# Minibinder design against ribonuclease VapC

The target was the bacterial ribonuclease VapC.

Target sequence: MAARYLLDTNILSHLVREPQGVVARRIAKLGEEKVCTSIVVACELRYGAAKRGSAKLTKQVEAILGAIEILPFEADADRHYAAIRSALERKGTSIGANDMLIAAHARAVDAVCVTDNQAEFKRVPSLKTENWLA

Starting minibinder: DDDVEIVVIRLGDDTIIIIIYGDRTYIVTITFENGDVTVEIEADSLDEDEVFIVEFDGPDGQLWRLIVFVFPDDDDDDDDDDVDTSAFLMPLR

A model of the two together, with the target as the first chain:
């Protein structure tokens, strides 16, 4: 299978704000089958819309999430999570709790984690990353 | 939504026009040039947010999904018939 790209929360937030921006243009070249996101990212986007209380933002978020494959967090991602958390604790480093779940998910499905925060995600062993906002 | 009619018009080998007939008429022009895709939207003013999702066959039989966002534009309050439009276009295969 050709490489798949798992989009993190910041990348999808940019797509919501700029539906014809750089993220959208990358998706247009790659196609639907090569792009996905995590259920954890969907949680974060939906929470952001609910917290804002904006009907406009809610419609935008739901339309974008409906167009992007949302992967369930299930078996193998739990093993990757345990390994990542243990490795980070041994090094005395940390990343955000939800970012750790997203990283585990991307690694479990062998996807490139697309993020604008490579400094944090590069702390995760054996995780491929790209920054589409660079 | 149940009163919405969508017409897809192909102009030559690089342009698709999508006309969305609802309470208002929206005309979306999609141009495929040298690997780039350009979307232009003509929309009337409206009182509430609209989101339209259209799937259509583009060049070479590629299936595309278009999401059209039409919102009232009130960011500078100088003209009540302004609309804020945008689109997200994604190949499906």
């Amino acid at each position: 299978m050709a490489a798949r790209y798992l989009l993190d929360t910041n990348i999808l937030s940019h797509l919501v704000r700029e539906p014809q921006g750089v993220v959208a243009r990358r998706i247009a070249k790659l196609g639907e089958e090569k792009v996905c996101t995590s259920i954890v990212v969907a949680c974060e986007l939906r929470y952001g819309a609910a917290k804002r209380g904006s009907a406009k933002l809610t419609k935008q978020v739901e339309a974008i999430l409906g167009a992007i494959e949302i992967l369930p967090f299930e078996a193998d991602a739990d093993r990757h999570y345990a390994a990542i958390r243990s490795a980070l604790e041994r090094k005395g480093t940390s990343i955000g709790a939800n970012d750790m779940l997203i990283a585990a998910h991307a690694r479990a499905v062998d996807a490139v984690c697309v993020t604008d925060n490579q400094a944090e995600f590069k702390r995760v062993p054996s995780l491929k990353t790209e920054n589409w906002l660079a | 939504d149940d009163d919405v009619e969508i017409v897809v018009i192909r102009l030559g080998d690089d342009t698709i026009i999508i006309i969305i007939y609802g309470d208002r008429t929206y005309i979306v022009t999609i141009t495929f040039e040298n690997g780039d895709v350009t979307v232009e939207i003509e929309a009337d003013s409206l009182d509430e947010d609209e989101v339209f999702i259209v799937e259509f066959d583009g060049p070479d039989g590629q299936l595309w999904r278009l999401i059209v966002f039409v919102f009232p534009d009130d960011d500078d309050d100088d003209d009540d018939d302004d609309v804020d439009t945008s689109a997200f276009l994604m190949p499906l295969r």

All structures here were computed, and every change in binding is a prediction rather than a measurement.

## 1. D49N/R65Y/F71I/A87S

In the starting binder, the first incumbent, D49 lay against target K59, R65 formed a salt bridge with target E32, F71 rested on target K56 and Q60, and A87 grazed target P19 and Q20. With all four replaced, predicted affinity was far lower, and the mutations were dropped. The binder could no longer be placed reliably. Losing charged partners and an aromatic ring together may have been too much, but no single cause could be identified.

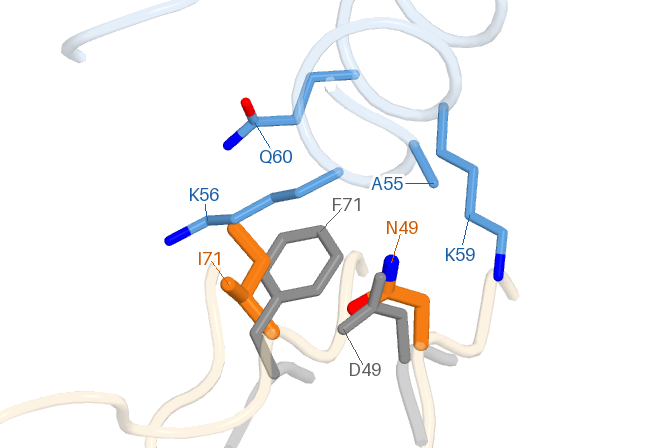
Binder F71I and D49N, laid onto the earlier design's pose near target A55, K56, K59 and Q60, with old side chains gray, new ones orange and target residues blue. These views use one predicted model apiece and draw its polar contacts as dashes; only those that persist from model to model count as bonds in the text.

## 2. V39Y/F88L

Binder V39 only brushed target Q20, whereas F88 sat among the target's hydrophobic L15, A24, I27 and I64. The design scored far below the incumbent and was discarded. Its binding mode was uncertain. Leucine may have underfilled the space the ring had occupied, although the bulky tyrosine could also have interfered.

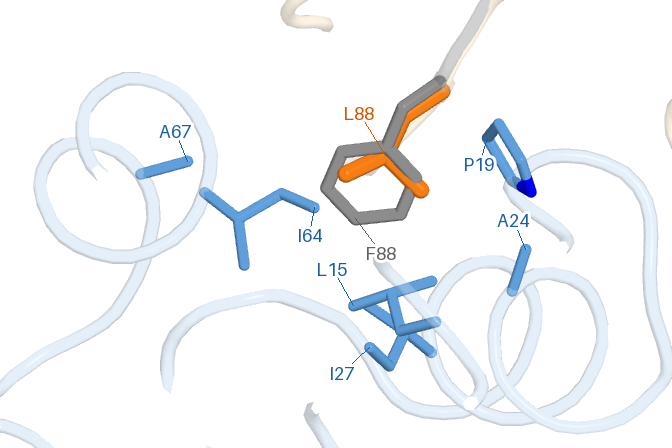
Binder F88L with target L15, P19, A24, I27, I64 and A67.

## 3. M90W/P91H

Binder M90 contacted target I27, E32 and A67. Its neighbour P91 lay against target A28 and G31 and shared a backbone hydrogen bond with target E32. The modelled interface deteriorated sharply, so the incumbent stayed. No dependable complex emerged. Both replacements were larger aromatic residues, which may not have fitted where the binder's strand ran so close to the target.

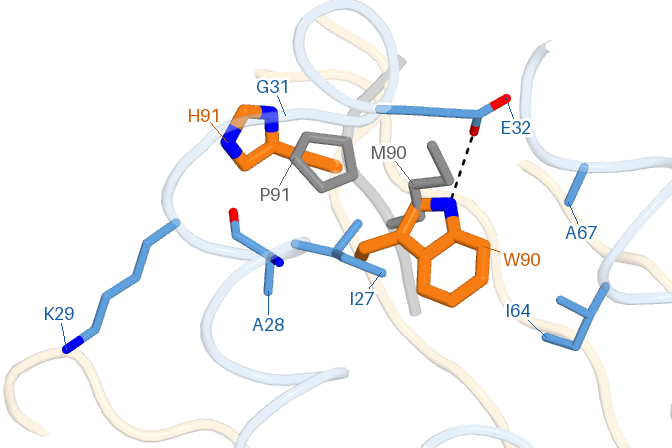
Binder M90W and P91H with target I27, A28, K29, G31, E32, I64 and A67.

## 4. V39L/F71E/A87R/L92I

Binder V39 and A87 had marginal contacts with the target's P19–Q20 loop, F71 covered target K56 and Q60, and L92 touched target E32. This combination was predicted to be very harmful and was rejected. The model gave no trustworthy placement. Glutamate could in principle pair with target K56, but it lacks a ring's broad packing surface; any of the other mutations might also have contributed.

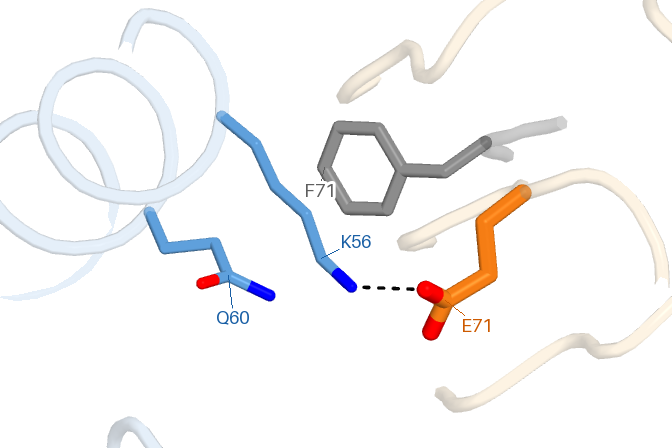
Binder F71E with target K56 and Q60.

## 5. E50V/D84I

Binder E50 had no lasting contact with the target, while D84 made a salt bridge to target K56. The pair was predicted to be harmless, with no clear gain, and was not adopted. Neither new side chain engaged the target. The lost bridge was apparently dispensable, perhaps because exposed charges are already well satisfied by water.

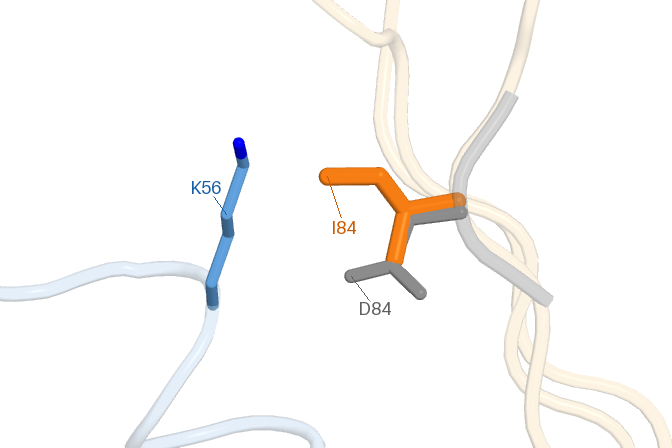
Binder D84I with target K56.

## 6. D49W/I67T

Binder D49, in a loop, leaned on target K59, and I67, in a strand, met target A63. The result was far inferior by the score and was set aside. Its contacts could not be read with confidence. Tryptophan put bulk in place of a negative charge near lysine, and threonine put a hydroxyl into a nonpolar contact; either could have been costly.

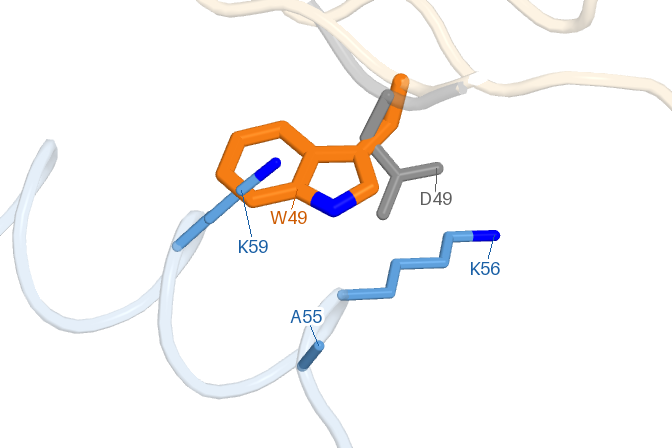
Binder D49W, laid onto the earlier design's pose near target A55, K56 and K59.

## 7. V39I/D84I

Binder V39 skimmed target Q20, and D84 was paired with target K56. Predicted affinity was essentially unchanged, leaving the incumbent in place. The longer I39 made fuller contact with target Q20, while I84 again sat clear of the target. As in design 5, losing the salt bridge carried no evident penalty, and the added packing brought no net benefit.

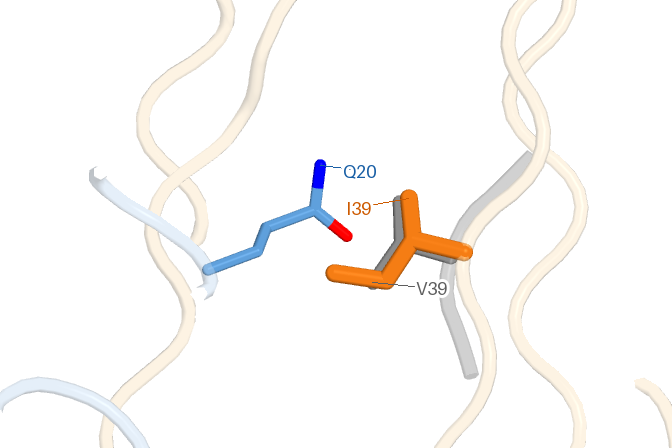
Binder V39I with target Q20.

## 8. I67V/F71Y

Binder I67 and F71 lay along one target helix, the former on A63 and the latter on K56 and Q60. The design scored far below the incumbent and was not kept. Although both mutations were conservative, the binder's position became uncertain. Removing a methyl group or adding a hydroxyl may have disturbed a close fit, but the two were not tested separately.

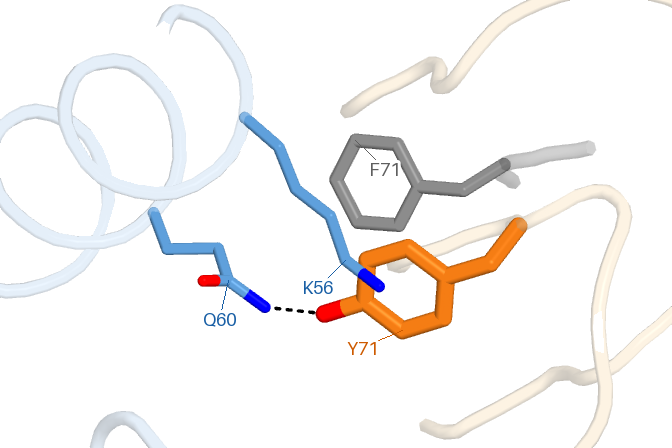
Binder F71Y with target K56 and Q60.

## 9. E50V/G58A

Binder E50 and G58 belonged to the same strand, and neither touched the target consistently. Predicted affinity was higher, and this design became the incumbent. The new residues also stayed off the target, so contacts did not explain the gain. Valine suits strands and alanine is less flexible than glycine, which may have steadied the fold. E50V had brought no gain alongside D84I, but G58A was never tested alone.

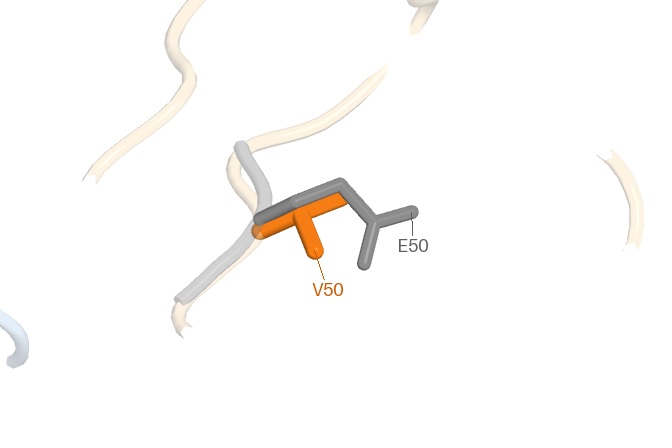
Binder E50V, with no target residue close enough to be drawn.

## 10. S86N/L89I

Binder S86 was in slight contact with target P19 and Q20, as was L89 with target A28. The modelled interface improved, and both mutations were carried forward. N86 now rested against target P19 and hydrogen-bonded to target Q20, whereas I89 remained peripheral. The longer reach of asparagine's amide offered a plausible explanation, though isoleucine's preference for strands could also have helped.

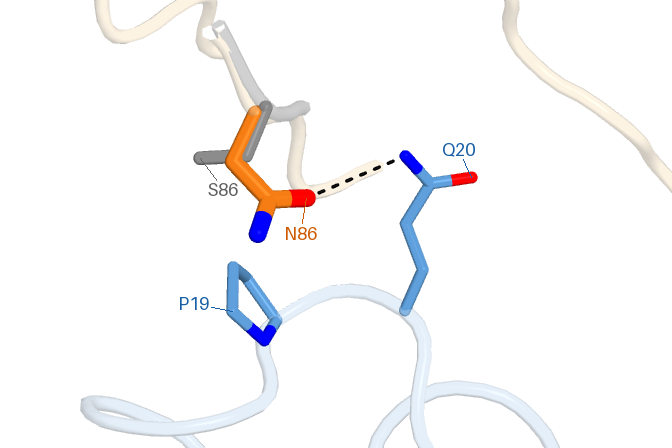
Binder S86N with target P19 and Q20.

## 11. F71Q/D74E/A87Q/F88M

Binder F71 lay on target K56 and Q60, D74 grazed target K56, and A87 grazed target P19 and Q20. Binder F88 contacted target L15, A24, I27, I64 and, in this incumbent, A67. Predicted affinity fell steeply, and the design was discarded. No reliable binding mode was found. Exchanging both rings for flexible chains probably weakened the packing, consistent with earlier designs that altered either position, though other mutations always came along.

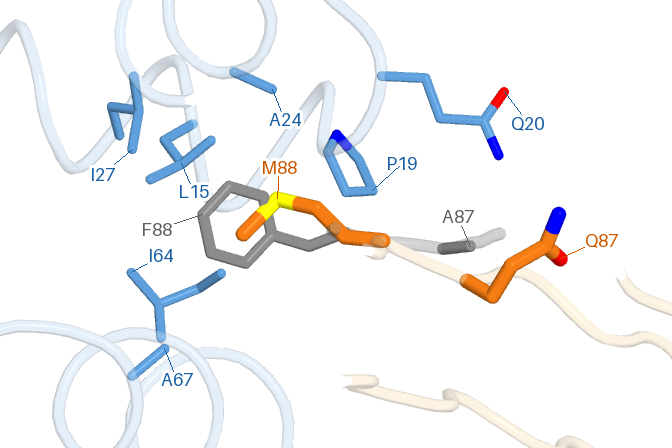
Binder F88M and A87Q with target L15, P19, Q20, A24, I27, I64 and A67.

## 12. Y26T/P72R

Neither Y26 nor P72 of the binder had a persistent target contact. The design was superior by the score and replaced the incumbent. R72 made a hydrogen bond involving the backbone with target K56, binder F71 gained contact with target K59, and binder D84 lost its bridge to target K56. Removing proline frees a backbone NH and may have let the strand settle against the helix, so arginine's charge need not have been the reason. T26 stayed off the target, though an indirect contribution remained possible.

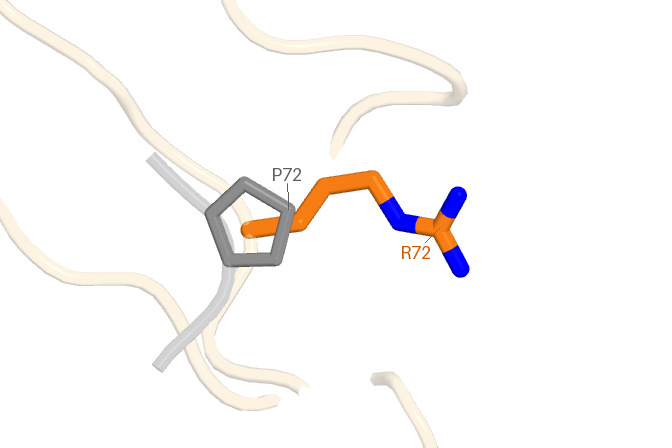
Binder P72R, with no target residue close enough to be drawn.

## 13. F69L/L92Y

Binder F69 spanned target P19, Q60 and A63, and L92 lay against target E32. The pair was predicted to be strongly harmful and was rejected. L69 retained only target Q60, while Y92 still touched target E32. Binder R65 lost its salt bridge to target E32, and R72 its hydrogen bond to target K56. Binder D49 traded packing against target K56 for a backbone hydrogen bond with target K59, and D84 regained its bridge to target K56. Leucine seemed too small to link loop and helix, although the tyrosine may have shared the blame.

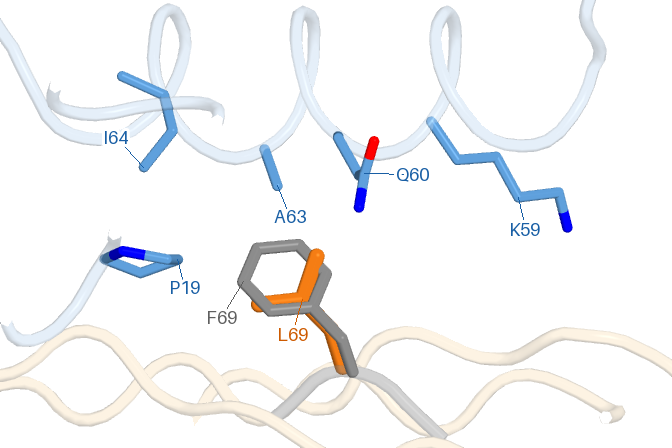
Binder F69L with target P19, K59, Q60, A63 and I64.

## 14. F69N/L92Q

The same binder positions became polar: F69, which contacted target P19, Q60 and A63, and L92, which contacted target E32. The modelled interface deteriorated severely, and the incumbent was retained. This time the binder had no credible placement. Together with design 13, this suggested a need for a large nonpolar side chain at 69, but position 92 had changed in both.

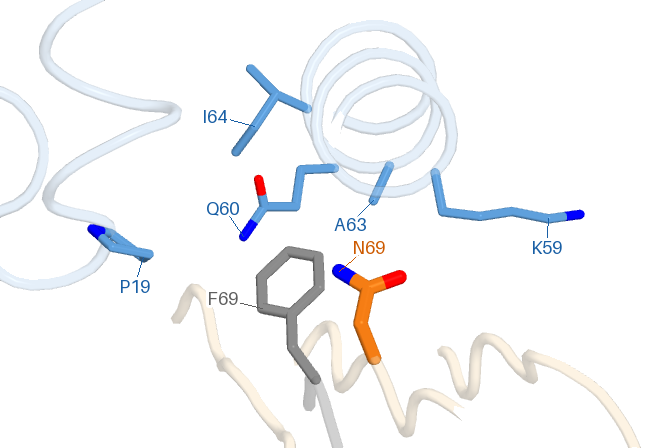
Binder F69N with target P19, K59, Q60, A63 and I64.

## 15. V7I/D60S

Binder V7, in a strand, and D60, in a loop, made no regular contact with the target. The design scored about level with the incumbent and was not taken forward. Neither replacement reached the target, which fitted the lack of an effect.

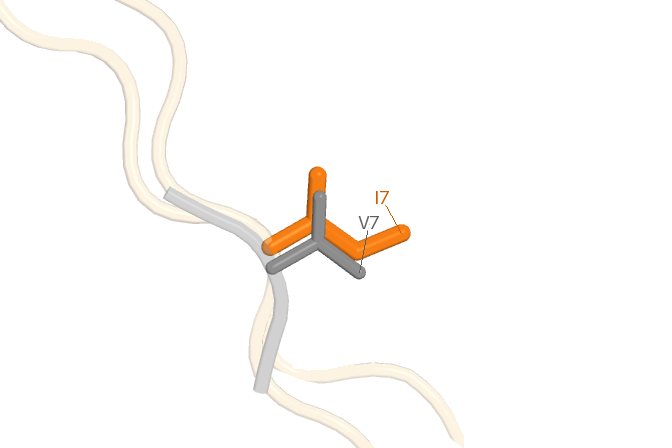
Binder V7I, with no target residue close enough to be drawn.

## 16. D3P/L11D/I20E/I53T

Binder D3 sat in a loop and L11, I20 and I53 in strands, all without sustained target contact. The design scored above the incumbent, and all four mutations were kept. None of the new residues engaged the target, so their contacts offered no explanation. Replacing hydrophobic residues with polar ones may have favored the binder's fold or its orientation on the target.

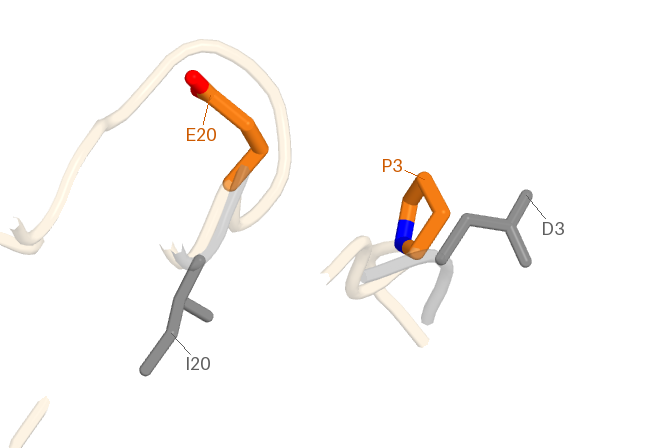
Binder D3P and I20E, with no target residue close enough to be drawn.

## Resulting design

Design 16 was the best overall, carrying D3P/L11D/I20E/Y26T/E50V/I53T/G58A/P72R/S86N/L89I. Its predicted affinity was far higher than the starting binder's, and its interface was modelled with confidence.

Final sequence: DDPVEIVVIRDGDDTIIIIEYGDRTTIVTITFENGDVTVEIEADSLDEDVVFTVEFDAPDGQLWRLIVFVFRDDDDDDDDDDVDTNAFIMPLR

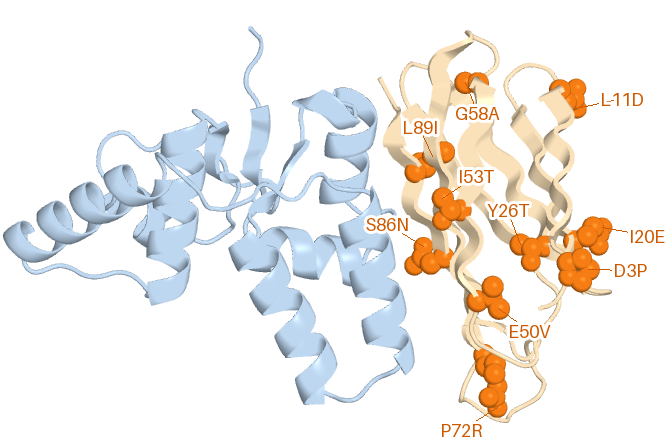
The final complex, with the target pale blue, the binder pale orange and side chains that differ from the start as orange spheres.

## What the target wants from a binder

The predictions favored a nonpolar core presented on two binder strands. On one, the F88 ring met target L15, A24, I27, I64 and A67, followed by flexible M90 and compact P91 near target E32. On the other, I67, F69 and F71 followed the target helix from A63 to K56. Every design that altered one of these six residues scored far lower, though always with accompanying mutations. The results argued against shrinking the rings, adding polarity to this core, or adding bulk at 90 and 91.

Around the core, the preferred model had an amide at binder 86 for target Q20, a non-proline residue at 72, and complementary charges: binder R65 with target E32, D36 with target K29, and D74 with target K56. Binder D49 lay beside target K56 and K59, while the salt bridge from binder D84 appeared expendable. The predictions favored leaving the core intact and refining its rim and the supporting fold.